# Swapping residues in an antibody against a YgiT-type zinc finger protein

The target is a bacterial YgiT-type zinc finger domain-containing protein.

Target sequence: MKHCSIHGCPGEYFKQVINHLVTMSGKPVIIENVPAEVCQVCGDTLLDIETAEAIEGLLANPGQPVHTVPAYAMPEKAMAA

Starting heavy and light chains, each numbered sequentially: VH: EVQLVESGGGLVQPGGSLRLSCAASGYTFSSKFFNWVRQAPGKGLEWVGRINSGNGNTQYSGKFKGRFTISADTSKNTAYLQMNSLRAEDTAVYYCARPEMSSDSYTTVWGQGTLVTVSS VL: DIQMTQSPSSLSASVGDRVTITCRSSQSIDDDDTSSLLEWYQQKPGKAPKLLIYKTSSLASGVPSRFSGSGSGTDFTLTISSLQPEDFATYYCFQLSGNSNTFGQGTKVEIK

Co-folded model of the target and the binder:
């Protein structure tokens, strides 16, 4: 199994699916069910090149979202500080 | 010195809610995980779940699916455990724990725990 | 979830004895002869747990060398080579393989 590449970490990477958050044009986008390798000790997360390329393709032509999430803004008065 | 401090425990009626906090202090932790672990009086340790504070991904023990939610605020170096629909069986001391590593050494850091009592 | 079963549930021993505690998982928690992500914890009454062993056989910071761990696949062992009075405690195994993590039910060690 693949040992963690983070200096001093004794962990190993395990295959998991994750929610992957990216910023696209200043907005957060969540991509679900992304295959990843996750170190079970420190949490370092690796995506292979094929997954990274699939994400880039999805972001270029995203189609219909499968979910939406609410987003909120701080009231304008609270932001004046 | 790296420290973890839990807070937010107390007495709550069945069906109620509580939010626990785990505040981390000291110099930078190398692990992104905050773990929640509980222990009912006179019983063993039970892993509740964890959050990867770097990306927000969570994992839970199957026993807690849907009732407990773990979150984190990286600006405060704090994790939270939101507990809803509480039952008498949730009475326990709740600990948070994090891996701590340095060159050629490894341990886990634990808080002192916070007691949650669901009435009876 | 992977279930972890410890044996024995409790034991009583004299100072200087060699003590062995086993932990069995419901499915294999390692591959390819790599060290399993299996930990052993000590807990004394009223205190938070303390890590003794990580990655099956590695000693955590500050842990006396009388503690050792071994095992692979589904069977794991914590050994105390010469029991000391301060070793009175409950011991837990903990797996961090896969999608969730699991403690064993614990083994209480009492000194005669």
């Amino acid at each position: 199994m693949k040992h963690c590449s983070i200096h001093g970490c004794p962990g190993e990477y395990f295959k998991q699916v994750i929610n992957h958050l990216v910023t696209m044009s200043g907005k957060p986008v969540i991509i679900e069910n992304v295959p990843a390798e996750v170190c079970q000790v420190c949490g370092d997360t690796l995506l292979d090149i094929e997954t990274a390329e699939a994400i880039e393709g999805l972001l270029a032509n995203p189609g219909q979202p499968v979910h939406t999430v609410p987003a909120y803004a701080m009231p304008e008065k609270a932001m004046a500080a | 010195e790296v420290q973890l401090v839990e807070s937010g425990g107390g007495l709550v009626q069945p069906g109620g809610s509580l939010r626990l906090s785990c505040a981390a202090s000291g110099y930078t932790f190398s692990s992104k995980f905050f773990n929640w672990v509980r222990q009912a009086p006179g019983k063993g340790l039970e892993w509740v779940g964890r959050i990867n504070s770097g990306n927000g991904n969570t994992q839970y023990s199957g026993k807690f699916k849907g009732r407990f939610t773990i979150s984190a605020d990286t600006s405060k170096n704090t994790a939270y455990l939101q507990m809803n629909s509480l039952r008498a069986e949730d009475t326990a001391v709740y600990y948070c724990a994090r891996p701590e590593m340095s060159s050629d050494s490894y341990t886990t850091v634990w808080g002192q725990g916070t007691l949650v009592t669901v009435s009876s | 979830d992977i279930q972890m079963t410890q044996s024995p549930s409790s034991l009583s021993a004299s100072v200087g004895d060699r003590v062995t505690i086993t932990c069995r998982s419901s499915q294999s928690i390692d591959d390819d002869d790599t060290s399993s992500l299996l930990e052993w914890y000590q807990q004394k009454p009223g205190k938070a747990p303390k890590l003794l062993i990580y990655k099956t056989s590695s000693l955590a910071s500050g842990v006396p060398s009388r503690f050792s761990g071994s095992g692979s696949g589904t069977d794991f062992t914590l050994t105390i080579s010469s029991l000391q009075p301060e070793d009175f405690a409950t011991y837990y195994c903990f797996q961090l393989s896969g999608n969730s993590n699991t403690f064993g039910q614990g083994t209480k060690v009492e000194i005669k």

All structures here, and all verdicts on whether a swap helps, harms or preserves binding, are computed rather than measured.

## Candidate 1

Heavy F33 lies against target Q40 through G43, heavy R50 hydrogen-bonds to target Q40, and light Y54 rests on target P10. How do heavy F33→Q, heavy R50→H and light Y54→I compare with the template, the best design so far?

Result: By the model, the candidate is far less likely to bind. It has no reliable placement, and no single swap can be blamed.

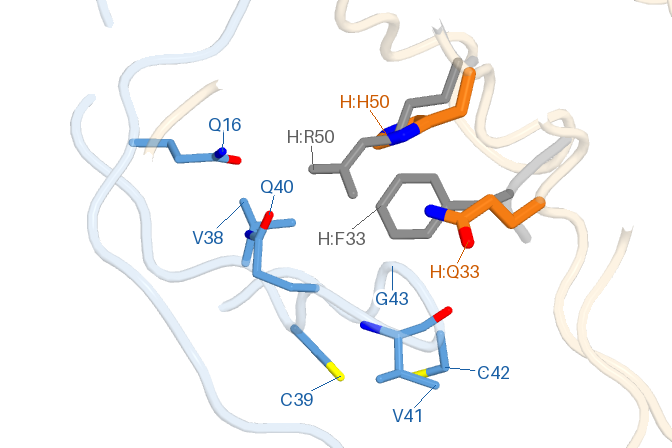
Heavy F33→Q and R50→H overlaid on the template's pose near target V38 through G43, with old side chains gray, new ones orange and target residues blue. Only one of the repeated predictions is pictured each time, with dashes for its possible hydrogen bonds; the text counts only contacts that most of the models share.

## Candidate 2

Heavy S31 hydrogen-bonds to the target's V41 backbone and contacts C42, while light T34 grazes target M1 and E12. What follows from heavy S31→L and light T34→A?

Result: Predicted binding becomes far less likely. The pose is uncertain, though losing serine's hydroxyl may contribute.

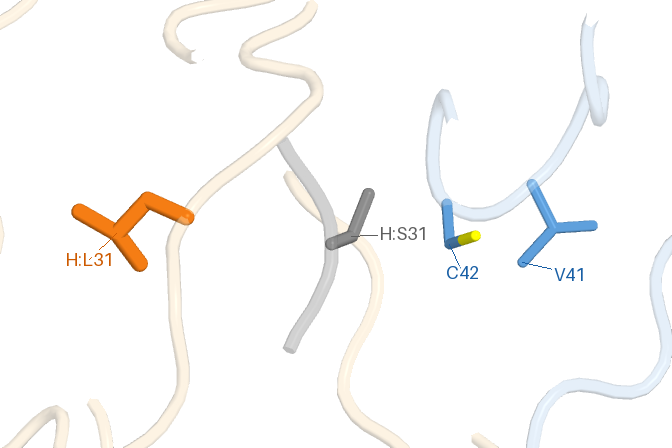
Heavy S31→L overlaid on the template's pose near target V41 and C42.

## Candidate 3

Heavy Q59 only brushes target Q16. What does heavy Q59→T do?

Result: The modelled chance of binding holds level, and the template stays. Threonine makes no lasting contact and nearby hydrogen bonds shift, suggesting this position contributes little.

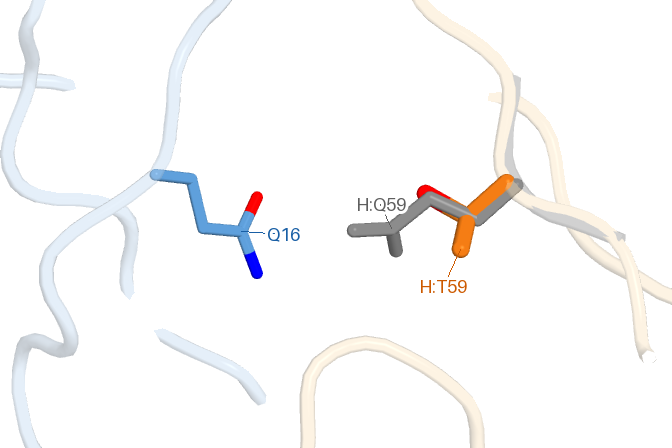
Heavy Q59→T near target Q16.

## Candidate 4

Heavy S31 bonds to the target's V41 backbone, heavy N57 contacts target I18 and bonds to the N19 backbone, and light T34 skims target E12. What about heavy S31→P, heavy N57→S and light T34→S?

Result: The model finds this candidate less likely to bind. Heavy P31 still touches target C42 but cannot donate a hydrogen bond, and the shorter heavy S57 loses contact. These losses probably outweigh a new bond from light S34 to target E12.

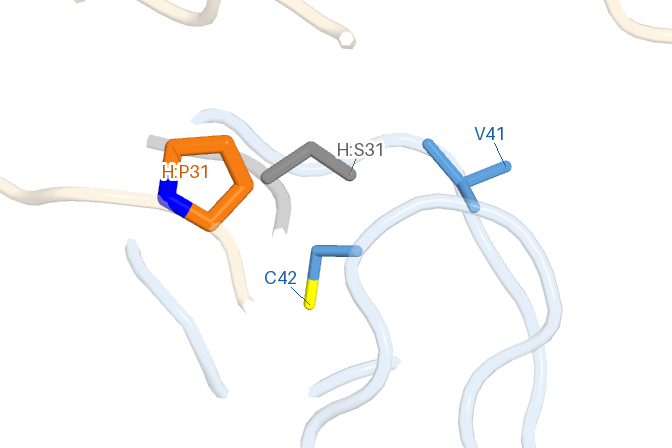
Heavy S31→P near target V41 and C42.

## Candidate 5

Heavy S102 and S103 graze target G8 and H7 respectively, and light S97 contacts target F14. How do heavy S102→G, heavy S103→A and light S97→I fare?

Result: Binding is less likely, by the model. Without a dependable pose, the cause stays open.

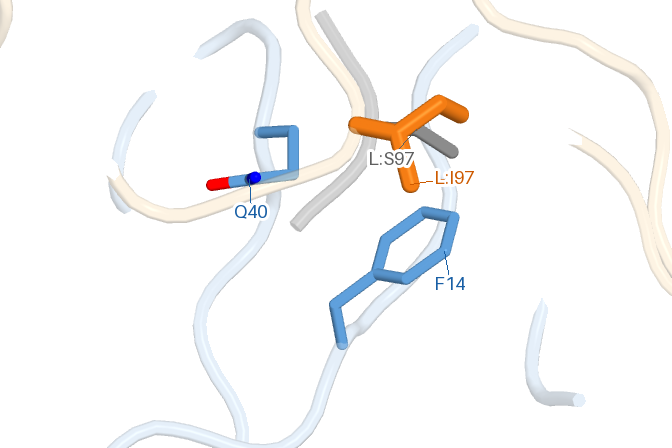
Light S97→I near target F14 and Q40.

## Candidate 6

Heavy P99 sits against target V41. Does heavy P99→M change anything?

Result: The candidate is about as likely to bind, by the model, and is not kept. Methionine also meets target V41, so proline's ring seems dispensable.

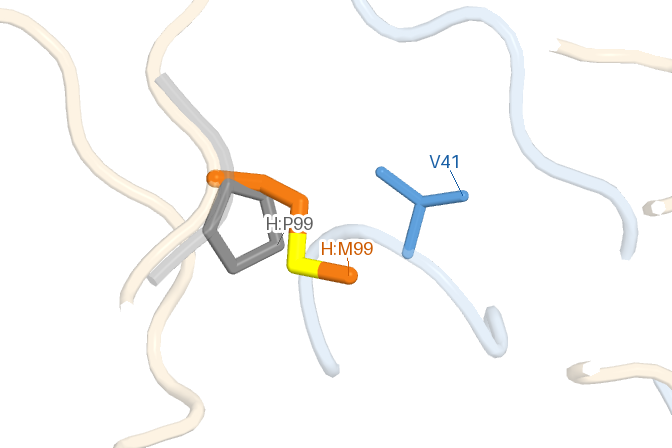
Heavy P99→M near target V41.

## Candidate 7

Heavy N55 brushes target T45, light L37 contacts target F14 and Q40, and light Y54 meets target P10. What comes of heavy N55→T, light L37→T and light Y54→F?

Result: The computed likelihood of binding drops sharply. No trustworthy pose emerges; losing leucine's nonpolar bulk is one possible cause.

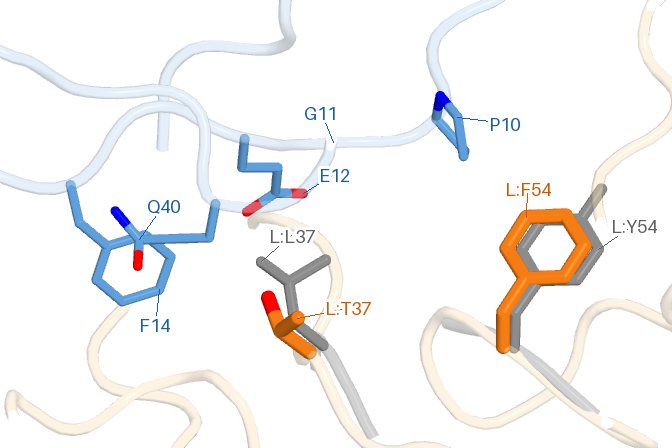
Light L37→T and Y54→F overlaid on the template's pose near target P10, F14 and Q40.

## Candidate 8

Heavy S102 skims target G8, light D31 skims target M1, and light G98's backbone bonds to target Q16. What happens with heavy S102→A, light D31→M and light G98→N?

Result: Binding is predicted to be about equally likely, so the template stands. Light M31 settles against target M1, E12 and F14, but the bonds to target Q16 and V41 vanish. Gains and losses may cancel.

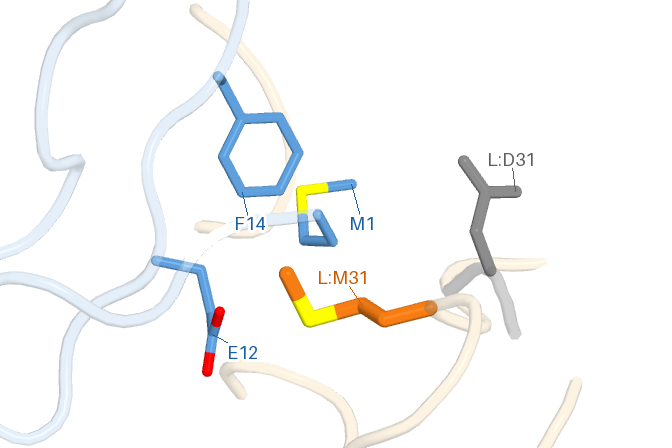
Light D31→M near target M1, E12 and F14.

## Candidate 9

Heavy F33 covers target Q40 through G43, heavy R50 bonds to target Q40, and light L96 grazes target Q40 and V41. How do heavy F33→Q, heavy R50→M and light L96→M compare?

Result: This candidate is far less likely to bind, by the model. Its placement is unresolved, as in candidate 1, casting suspicion on the shared changes at heavy 33 and 50.

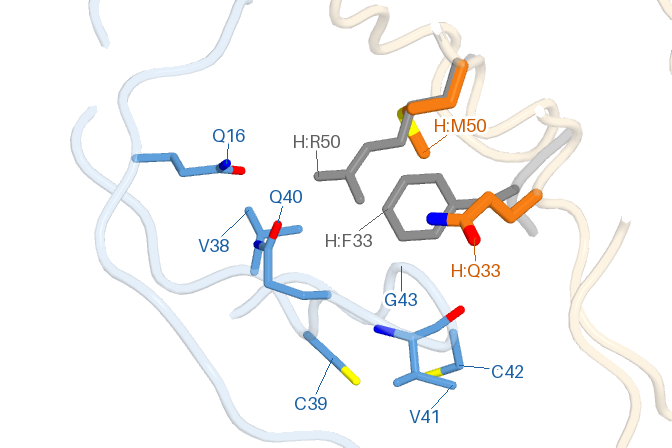
Heavy F33→Q and R50→M overlaid on the template's pose near target V38 through G43.

## Candidate 10

Light S97 contacts target F14, and light G98's backbone bonds to target Q16. What do light S97→P and G98→P do?

Result: The model rates binding more likely, and this becomes the template. Light P97 just reaches target Q40, while light P98 gives up the bond and nestles against target F14 and Q40. Prolines may usefully stiffen the loop, but their contributions are not separated here.

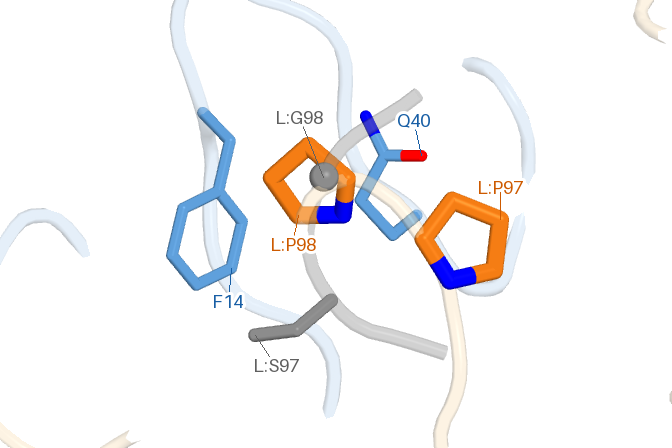
Light S97→P and G98→P near target F14 and Q40.

## Candidate 11

Heavy R50 bonds to target Q40's side chain and backbone, and light Y54 rests on target P10. What if heavy R50→H joins light Y54→H?

Result: The predicted chance of binding falls. Light H54 still meets target P10, but heavy H50 loses contact, probably because histidine lacks arginine's reach.

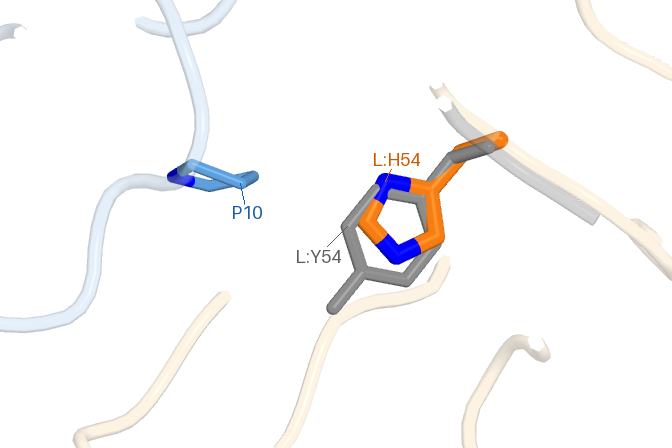
Light Y54→H near target P10.

## Candidate 12

Heavy M101 lies against target G8, C9 and C42. How does heavy M101→F fare?

Result: The candidate is more likely to bind, by the model, and becomes the template. Phenylalanine keeps those contacts and adds target I6, P10 and V41. Its broad ring probably covers this largely nonpolar patch better.

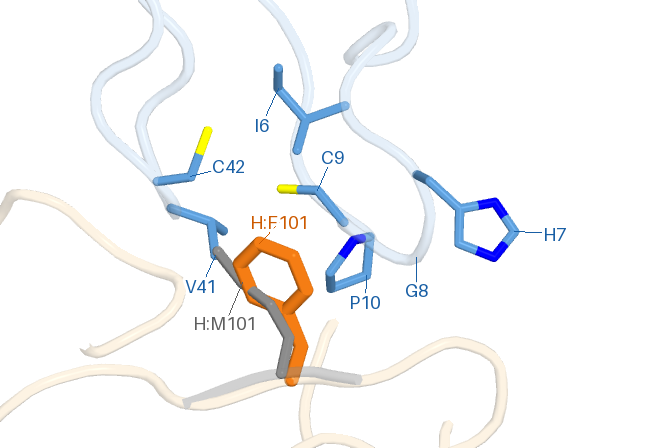
Heavy M101→F near target I6 through P10, V41 and C42.

## Candidate 13

Light D32 has no lasting target contact, and light P98 rests against target F14. What follows from light D32→G and P98→G?

Result: The modelled likelihood of binding is essentially unchanged, and the template stays. Light G32 remains out of contact, while light G98 restores the backbone bond to target Q16, perhaps offsetting the lost packing.

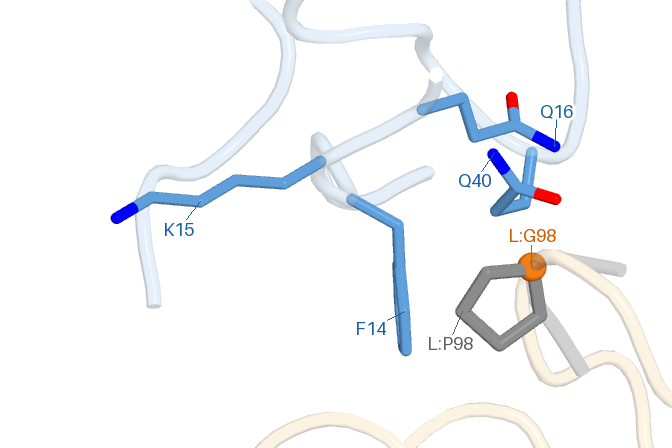
Light P98→G near target F14 and Q16.

## Candidate 14

Heavy R50 hydrogen-bonds to target Q40. What is the effect of heavy R50→K?

Result: With lysine, the model considers binding less likely. It makes no stable contact, and light L37 loses target F14. Charge alone seems insufficient without arginine's longer reach and forked hydrogen-bonding tip.

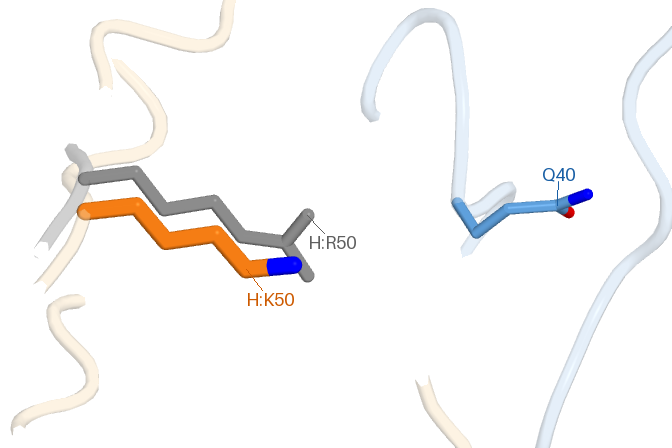
Heavy R50→K near target Q40.

## Candidate 15

Heavy K32 forms a backbone-to-backbone bond with target C42, and light P98 contacts target F14. What about heavy K32→I and light P98→F?

Result: Binding is far less likely, by the model. Both new residues merely graze the target, and heavy 31 and 32 lose their bonds to target V41 and C42. Branched isoleucine may distort that loop, though the swaps are not tested apart.

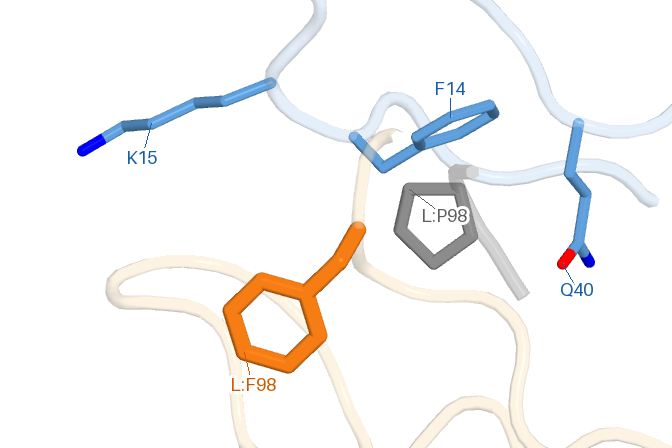
Light P98→F near target F14 and Q40.

## Candidate 16

Heavy N57 contacts target I18 and bonds to the N19 backbone, light K55 bonds to the target's P10 backbone and salt-bridges to E12, and light N99 has no lasting contact. How do heavy N57→S, light K55→R and light N99→W compare?

Result: The model makes this candidate much less likely to bind. Light R55 keeps lysine's interactions, and light W99 finds no partner. Heavy S57 loses the bond to target N19, as in candidate 4, which may explain part of the drop.

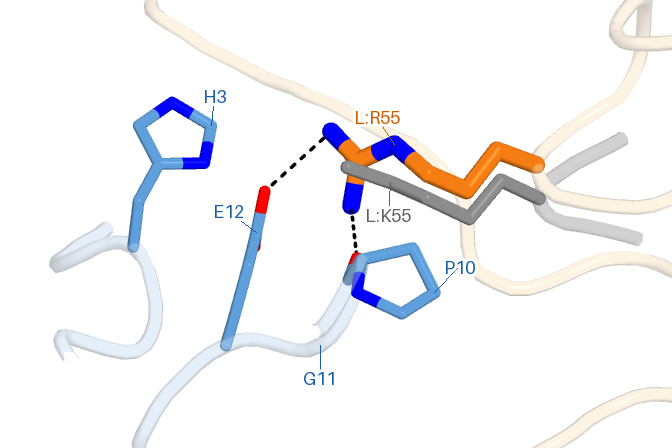
Light K55→R near target P10 and E12.

## Candidate 17

Heavy P99 meets target V41, light P98 meets target F14, and light D32 has no lasting contact. What happens with heavy P99→K, light D32→G and light P98→G?

Result: Predicted binding becomes more likely, making this the template. Heavy K99 still contacts target V41, light G98 and N99 bond to target Q16, and heavy F101 loses target I6 and P10. The light swaps alone were neutral in candidate 13, so lysine appears decisive in this setting, though its contacts do not explain why.

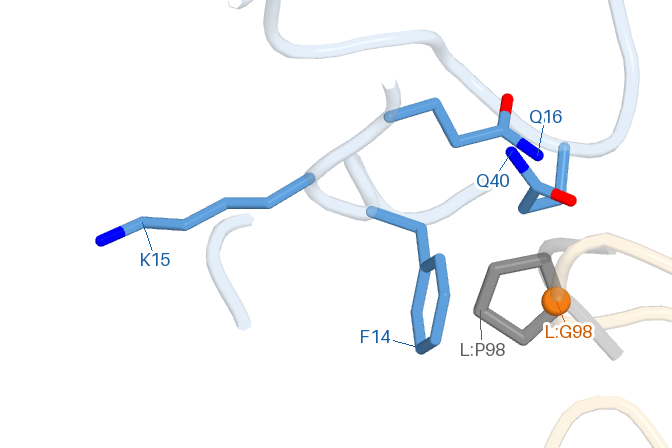
Light P98→G near target F14 and Q16.

## Candidate 18

Heavy F33 spans target Q40 through G43. What does heavy F33→M do?

Result: The candidate is far less likely to bind, by the model. Methionine retains only target G43, and the light chain loses its salt bridge to target E12 and bond from G98 to target Q16. The flat ring probably steadies the wider interface.

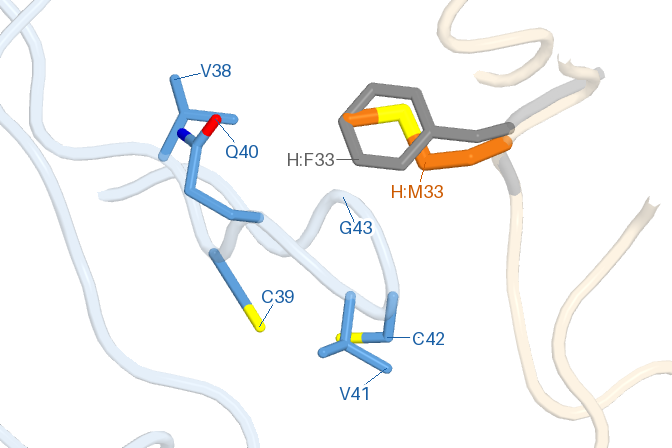
Heavy F33→M near target V38 through G43.

## What this target wants

The best design is candidate 17, which carries heavy P99→K and M101→F with light D32→G and S97→P. By the model, it is far more likely to bind than the starting design.

Final sequences: VH: EVQLVESGGGLVQPGGSLRLSCAASGYTFSSKFFNWVRQAPGKGLEWVGRINSGNGNTQYSGKFKGRFTISADTSKNTAYLQMNSLRAEDTAVYYCARKEFSSDSYTTVWGQGTLVTVSS VL: DIQMTQSPSSLSASVGDRVTITCRSSQSIDDGDTSSLLEWYQQKPGKAPKLLIYKTSSLASGVPSRFSGSGSGTDFTLTISSLQPEDFATYYCFQLPGNSNTFGQGTKVEIK

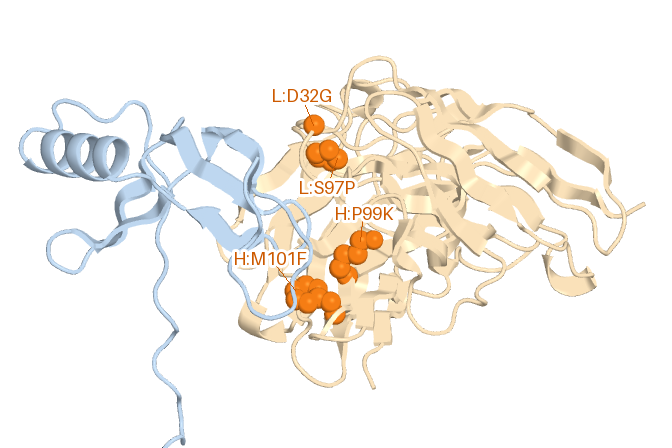
The whole final complex, with the target pale blue, the binder pale orange and side chains that differ from the start as orange spheres.

The predictions favor aromatic rings at heavy 33 and 101 against the target's Q40 through G43 stretch and neighboring G8 and C9, with arginine at heavy 50 reaching target Q40. They also favor hydrogen bonds to the target's backbone, made by heavy S31, K32, N52 and N57, and lysine at heavy 99 in the final setting.

On the light chain, the modelled interface uses nonpolar L37 near target Q40, a ring at 54 against target P10, and a positive charge at 55 for target E12. Proline at light 97 pairs well with either glycine or proline at 98.

The predictions argue most clearly against replacing heavy F33 or R50, even with methionine or lysine respectively. Combinations that break the bonds from heavy 31, 32 or 57 also tend to fare poorly.